Side-chain changes in a minibinder against a polysaccharide deacetylase

The target is a polysaccharide deacetylase from Actinomycetes.

Target sequence: MVDHGPRTGDRVALTFDADMTDGMLANLRAGRVRSYANLRILDLLEREQVPATFFLTGKWVQRYPDVTRRIAGNPRFELANHTYGHAAFTADCYDLPRLPVDELAADVAKTFEVIEPYGGRQTRYFRFPGLCHDAAALDALAPLGVTVVDGDVVSGDPFAKAWKPLVRAVLDHVRPGSVVIMHVTEANAAMTDEALPHILAGLRERGLTPAPLSEVLAKG

Starting binder sequence: MLTKEQIESIDGPNPDIVKRNFEESSKKLANKIVKYVKEGDYDKAKEAFEDLSDYIEMPSLYVEFLER

Modelled complex:
Amino acid sequence: MVDHGPRTGDRVALTFDADMTDGMLANLRAGRVRSYANLRILDLLEREQVPATFFLTGKWVQRYPDVTRRIAGNPRFELANHTYGHAAFTADCYDLPRLPVDELAADVAKTFEVIEPYGGRQTRYFRFPGLCHDAAALDALAPLGVTVVDGDVVSGDPFAKAWKPLVRAVLDHVRPGSVVIMHVTEANAAMTDEALPHILAGLRERGLTPAPLSEVLAKG
Amino acid sequence: MLTKEQIESIDGPNPDIVKRNFEESSKKLANKIVKYVKEGDYDKAKEAFEDLSDYIEMPSLYVEFLER
């Protein structure tokens, strides 16, 4: 498990989780929610030519194939794995729906299979829902050759009601080699698109440059 | 109060990291208020106070999430 790259450069990774559960799919079918994809984040990242890494649930990819193609088609974006349905594989993971740990390897492999046809800059990076992992879960993933990535800067964007607190949560803690956790899931990123221009400006003021996660995690 | 949708879709971070970061940022804002009061810049002191007020709302929701 890694939560940052080397502190010797000026690079930071902006990462965005794309969440989807069966409950969220039911909300879409019922018309209670129109979309779980914050396209304004993609619009901004593309317009400003900002490298980013997306941790995708397989269910989100299957629900938003056009958005996934848009992500895969951008040479500055990387695609990574966030489980198939945003399940937890440990006890006591914030009331997330739980699956047995012996299903984890198949769940992650299925998710890579869902992502693979889209091409683009595909990675072997994986992030646990809720950042919930233990020795058994990490051991279960070892045969897959994935890199488990948490992050050292948690934006808290699911809880932001305004953009300024979100910007502060990022800029006060970001360092060389930082991995910043944000979301592209609309429900968890309502203020993220409004915060991003200010985050980018603050990174420039600090001499920090967004880069693909693969470059931020690379040794030397 | 968190919705069922929020609970099921939120990436819950490490609680110790969340608490440390919110405490650190809150302290920076409080120090900023004191700094501007000392400099006699009461407009900026008021702005820093409003920023702190907005900021601590996020930790309240985060704690609610983490305690479930």

All structures and outcomes described here are computational predictions, untested by experiment.

1. The first round changes binder serine 9 to glutamate (helix 1), asparagine 21 to leucine (helix 2), and aspartate 51 to glutamate and methionine 58 to tyrosine (helix 3). On the target, the old residues respectively touch Met24 and Asn188, His173, Lys164, and Gly156, Ala160 and Pro165. Predicted affinity comes out behind the starting design. The variant has no reliable placement, and no single change can be blamed.

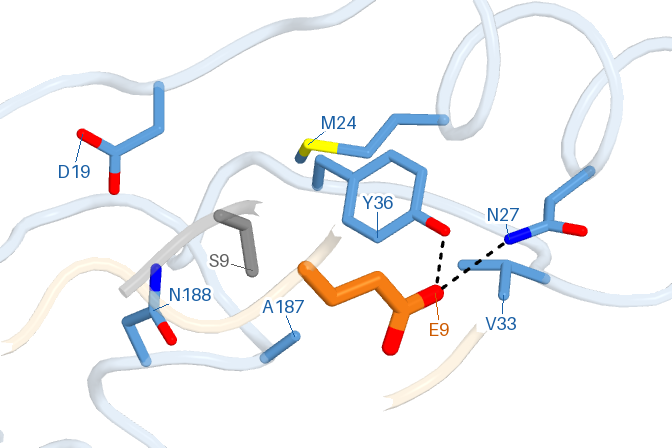
Serine 9 to glutamate near target Met24 and Asn188, with the old side chain gray, the new orange and target residues blue. In every panel, a dashed line is a polar contact in that particular model; a bond that most other predictions lack is treated as absent in the text.

2. Tyrosine 62, which rests against target Phe159 from helix 3, changes to phenylalanine. This leaves predicted binding about where it was. The new ring keeps the contact, suggesting that the hydroxyl matters little. The starting design is retained.

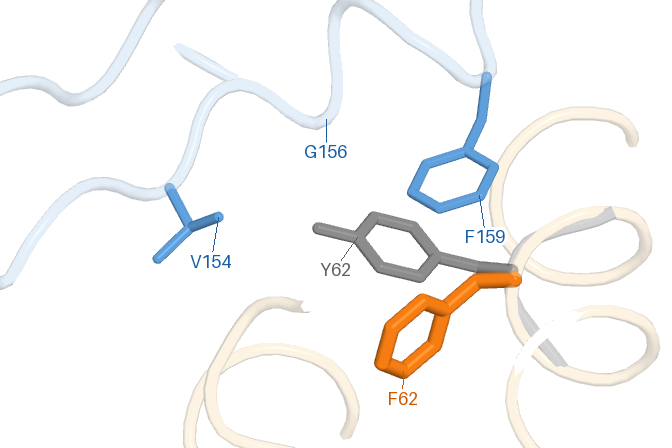
Tyrosine 62 to phenylalanine near target Phe159.

3. Serine 9 changes to asparagine, glutamate 24 to lysine, serine 25 to alanine and phenylalanine 65 to leucine. Ser9 hydrogen-bonds to target Asn188, the helix 2 pair to His173, and Ser25 also to Asp172; Phe65, in helix 3, contacts target Tyr94 and Phe159. The complex is likely looser than the starting one. Its geometry is uncertain, though lost hydrogen bonds or aromatic packing could contribute.

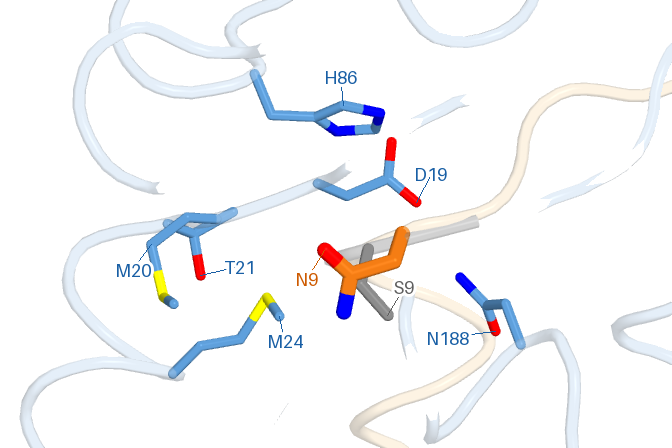
Serine 9 to asparagine near target Met24 and Asn188.

4. Isoleucine 10, a loop residue against target Pro158 and Phe159, changes to phenylalanine. Predicted affinity comes out roughly even, and isoleucine stays. Phe10 contacts target Tyr94 and Phe159 and forms a backbone hydrogen bond with Gly130, but binder Ser9 loses contacts, perhaps cancelling the gain.

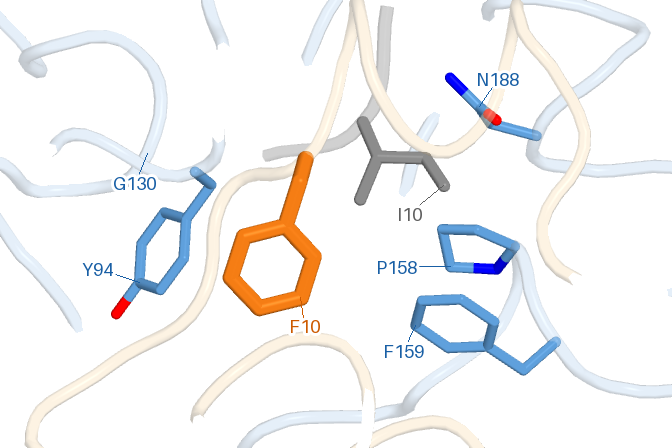
Isoleucine 10 to phenylalanine among target Tyr94, Gly130 and Phe159.

5. Glutamate 8 changes to glutamine (helix 1), and in the loops aspartate 11 to leucine, proline 13 to lysine and arginine 68 to glutamine. Glu8 bonds through its backbone to target His86, while Asp11 hydrogen-bonds to His82, His86 and His183. Pro13 touches target Tyr94 and Val154, and Arg68 pairs with Asp95. Together the changes shift predicted binding unfavorably, leaving no dependable structure. Leucine cannot reproduce the histidine bonds, one plausible cause among several.

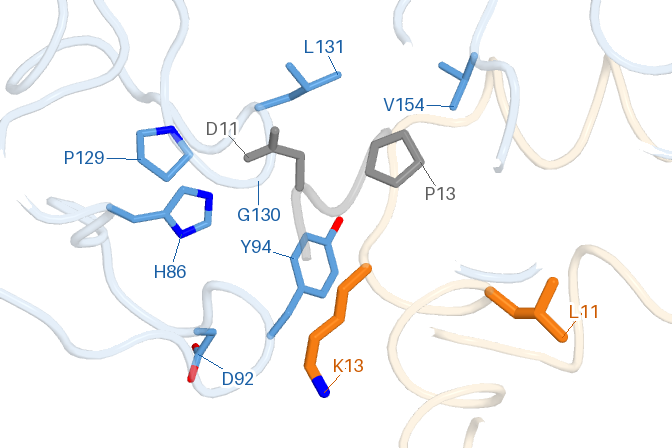
Aspartate 11 to leucine and proline 13 to lysine, overlaid on the earlier pose, near target His86, Tyr94 and Val154.

6. Glutamate 8 changes to aspartate, isoleucine 17 to glutamate, glutamate 24 to phenylalanine and leucine 61 to glutamate. Glu8 and Glu24 bond to target His86 and His173; Ile17 (helix 2) grazes Gly151, Asp152 and Val154; Leu61 (helix 3) meets Phe159 and Lys161. The complex is likely looser than with the best design so far. Its arrangement is unresolved, but an acid near target Asp152 may be unwelcome.

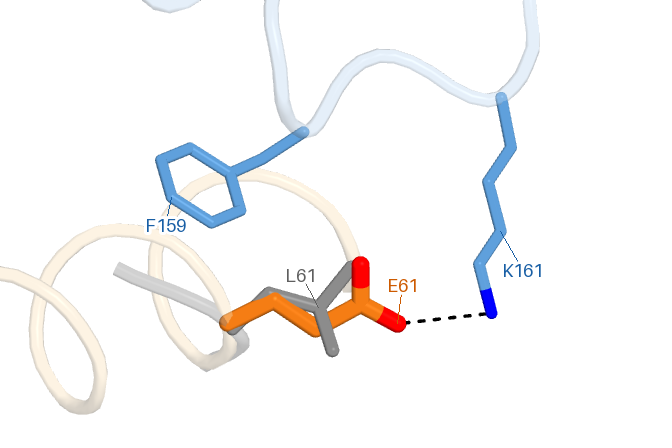
Leucine 61 to glutamate near target Phe159 and Lys161.

7. Serine 25, which touches target Arg168 and hydrogen-bonds to Asp172 and His173, changes to lysine. Predicted affinity falls behind the best design so far. No clear binding geometry emerges; a long, positive side chain may fit poorly beside target Arg168.

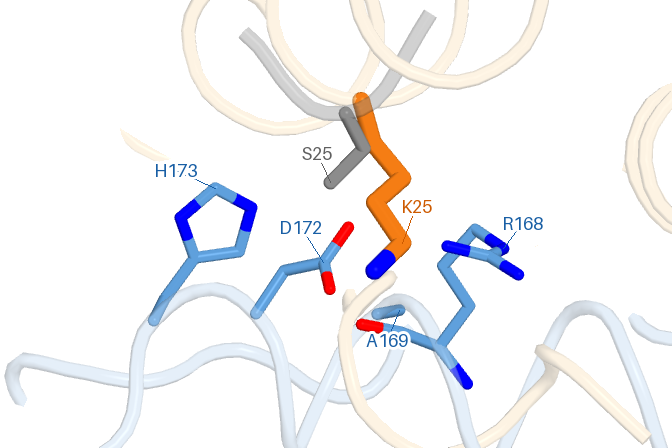
Serine 25 to lysine, overlaid on the earlier pose, near target Arg168, Asp172 and His173.

8. Leucine 2 changes to tryptophan, serine 25 to tyrosine and tyrosine 62 to methionine. Leu2, in the opening loop, and Tyr62 both contact target Phe159, while Ser25 bonds to Asp172 and His173. The combination moves predicted binding unfavorably. The model cannot place this variant with confidence, so crowding by the larger rings remains conjecture.

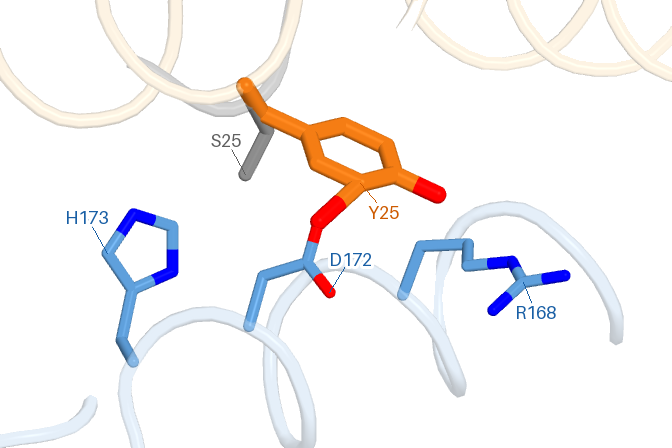
Serine 25 to tyrosine near target Arg168, Asp172 and His173.

9. Lysine 32 changes to phenylalanine (helix 2), and in helix 3 tyrosine 62 to glutamate, phenylalanine 65 to histidine and leucine 66 to methionine. Lys32 lies near the like-charged target Arg168; the others cover target Tyr94 and Phe159. The complex is likely looser, and its structure is uncertain. More polar residues at 62 and 65 may suit this aromatic surface poorly.

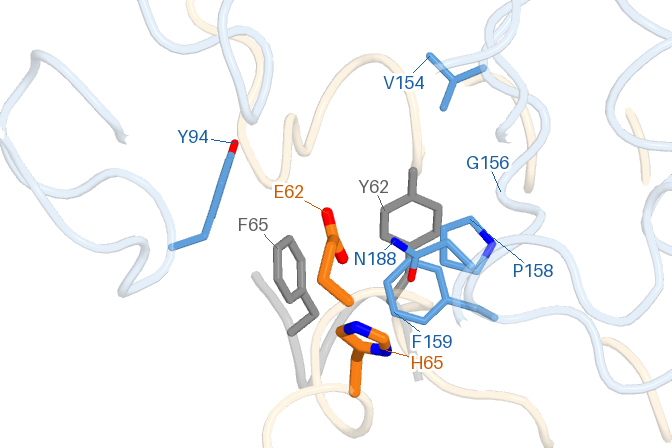
Phenylalanine 65 to histidine and tyrosine 62 to glutamate, overlaid on the earlier pose, near target Tyr94 and Phe159.

10. Leucine 61, lying against target Phe159 and Lys161, changes to lysine. Predicted affinity comes out ahead, and this becomes the best design so far. Lys61 only brushes Phe159, while the binder's Gly12 gains backbone hydrogen bonds to target Tyr94 and Gly130. The local contacts do not explain the improvement.

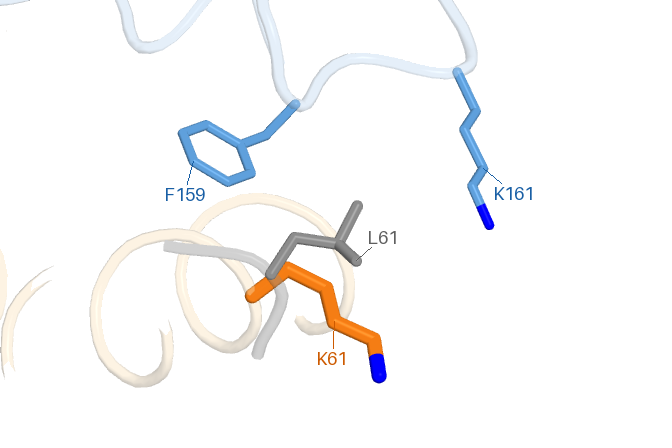
Leucine 61 to lysine near target Phe159 and Lys161.

11. Asparagine 21, which touches target His173 and bonds to it through the backbone, changes to alanine. This shifts predicted binding unfavorably, with no trustworthy placement. Alanine could keep a backbone bond, so the cause is unclear.

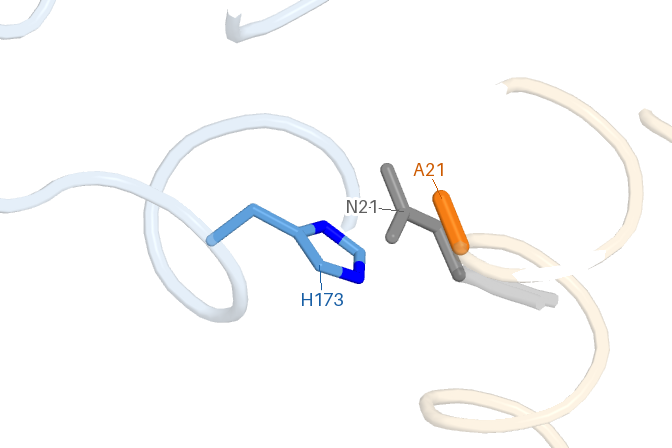
Asparagine 21 to alanine beside target His173.

12. Glutamine 6 changes to leucine and isoleucine 7 to arginine in helix 1, and glycine 12 to asparagine in the following loop. On the target, Gln6 contacts Ala187 and Asn188, Ile7 touches Asp95, and Gly12 bonds to Tyr94 and Gly130. The complex is likely looser than with the best design so far. Its geometry is unsettled; losing glutamine's hydrogen bond or glycine's flexibility might matter.

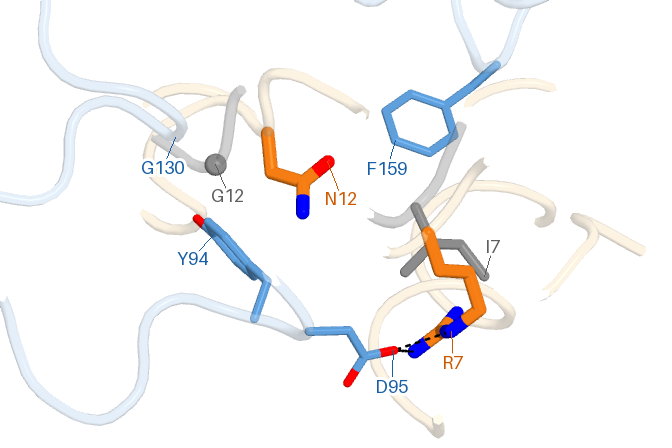
Glycine 12 to asparagine and isoleucine 7 to arginine near target Tyr94, Asp95 and Gly130.

13. Proline 13 changes to leucine, lysine 32 to leucine, proline 59 to tyrosine and leucine 66 to valine. Pro13 contacts target Tyr94 and Val154, Lys32 neighbors Arg168, Leu66 touches Tyr94, and Pro59 (helix 3) has no lasting partner. Predicted affinity comes out ahead, and all four changes are carried forward. Leu13 lies against target Tyr94 and Phe159, Val66 still meets Tyr94, and Leu32 and Tyr59 make no persistent contact. Added hydrophobic packing and relief of charge repulsion may both help, although neither is isolated.

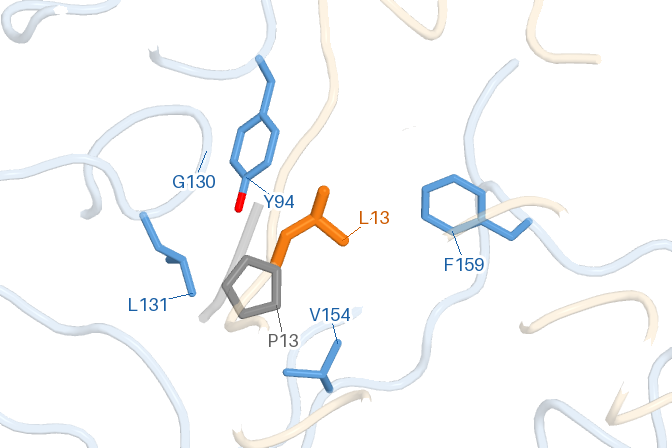
Proline 13 to leucine near target Tyr94, Val154 and Phe159.

14. Asparagine 21 changes to alanine, serine 25 to asparagine and glutamate 57 to aspartate. Asn21 and Ser25 hydrogen-bond to target His173, Ser25 also to Asp172, and Glu57 (helix 3) pairs with Lys161. Predicted binding shifts favorably, and the changes are kept. Ala21 touches His173, Asn25 touches Asp172, and Asp57 disengages, while binder Gln6 gains hydrogen bonds to target Asn188. Since Ala21 alone was unfavorable in round 11, its effect apparently depends on the surrounding sequence.

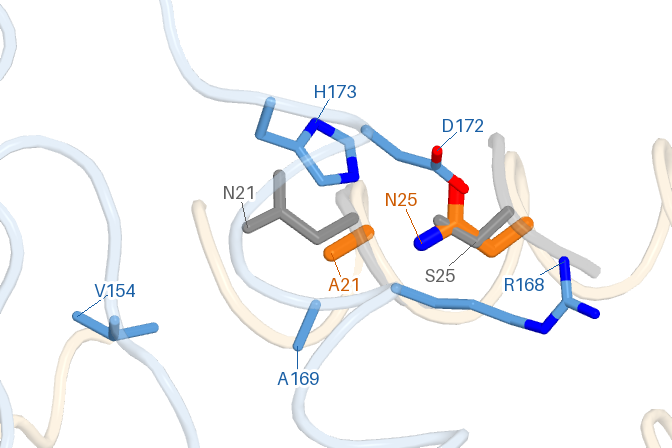
Serine 25 to asparagine and asparagine 21 to alanine near target Asp172 and His173.

15. Isoleucine 7 changes to leucine, isoleucine 17 to methionine, aspartate 54 to asparagine and methionine 58 to phenylalanine. On the target, Ile7 skims Asp95 and Leu96, Ile17 meets Asp152 and Val154, Asp54 (helix 3) touches Pro165, and Met58 nestles among Gly156, Phe159, Ala160, Pro165 and Leu166. The complex is likely much looser, with no credible placement. A rigid ring may not fit where flexible methionine does, a suggestion consistent with round 1 but never tested alone.

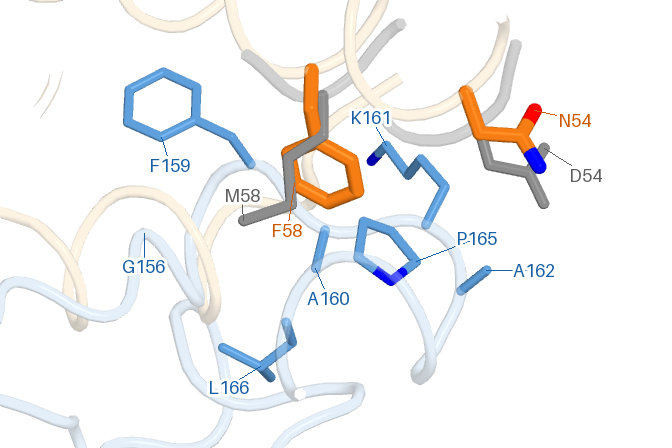
Methionine 58 to phenylalanine and aspartate 54 to asparagine, overlaid on the earlier pose, near target Phe159, Pro165 and Leu166.

16. Leucine 2 changes to isoleucine, glutamate 8 to tyrosine, lysine 61 to arginine and arginine 68 to tryptophan. Leu2 and, lightly, Lys61 touch target Phe159; Glu8 bonds to Thr21 and His86; Arg68 pairs with Asp95. Predicted affinity comes out far behind the best design so far. The binding geometry is doubtful, and losing the polar contacts at 8 and 68 may contribute.

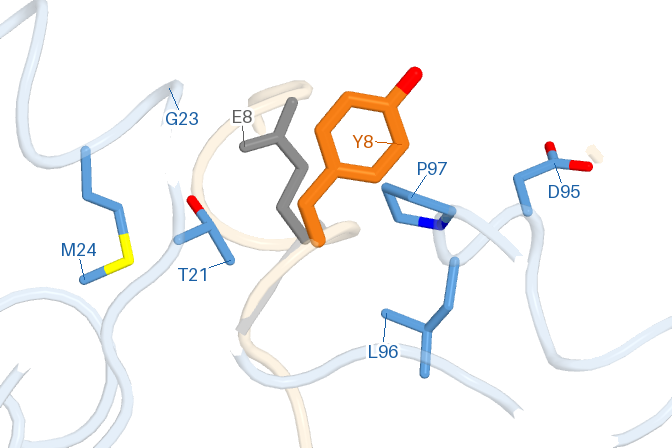
Glutamate 8 to tyrosine near target Thr21 and Met24.

17. Asparagine 25, resting against target Asp172, changes to lysine. This shifts predicted binding strongly in the unfavorable direction. Lys25 forms a salt bridge with Asp172 but also lies against the positive Arg168. Repulsion or crowding probably outweighs the new ion pair, in agreement with round 7.

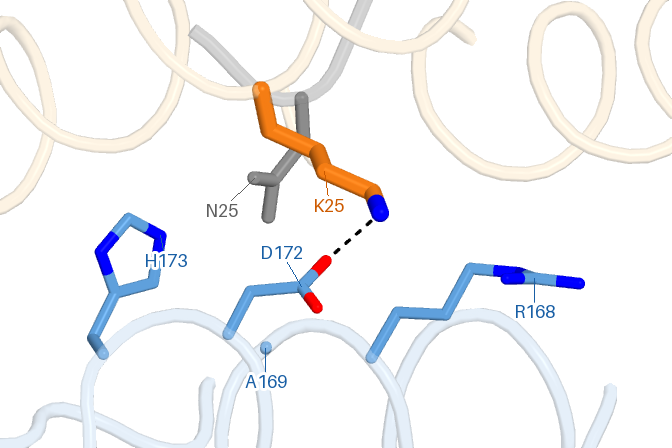
Asparagine 25 to lysine near target Arg168 and Asp172.

18. Aspartate 51, salt-bridged to target Lys164 and Arg168, changes to leucine. The complex is likely tighter than with the best design so far, and the change is kept. Leu51 lies against target Lys164, Pro165 and Arg168. Packing on the proline and the aliphatic stems of the basic residues may be worth more than salt bridges that compete with water.

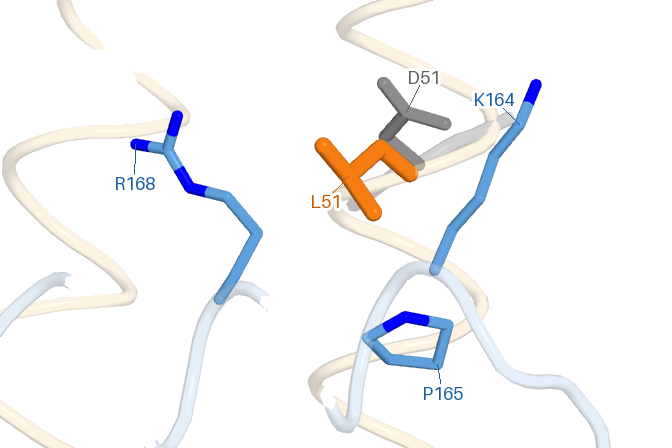
Aspartate 51 to leucine near target Lys164, Pro165 and Arg168.

The round 18 design is the best overall, with predicted binding far stronger than at the start.

Final binder sequence: MLTKEQIESIDGLNPDIVKRAFEENSKKLANLIVKYVKEGDYDKAKEAFELLSDYIDMYSKYVEFVER

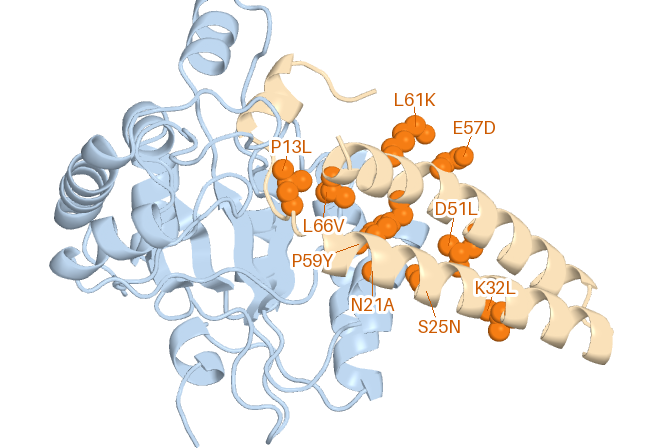
The final complex, with the target pale blue, the binder pale orange and side chains differing from the start as orange spheres.

The predictions favor hydrophobic cover for target Phe159 and Tyr94, supplied by binder Leu2, Ile10, Leu13, Tyr62 and Phe65, with phenylalanine tolerated at 10 or 62. They favor leucine at 51 against target Lys164, Pro165 and Arg168, and lysine over leucine at 61. The modelled interface also relies on flexible Met58 beside target Pro165, Asp11 among the target histidines, hydrogen-bonding side chains at 6, 8 and 9, and Arg68 opposite target Asp95, although these positions were only changed in groups. Compact residues at 21 and 25 suit target His173 and Asp172 in the combination retained. The clearest thing to avoid is lysine at 25; on weaker evidence, the predictions also disfavor rings at 25 or 58, more polar replacements at 62 and 65, and a nonpolar residue at 11.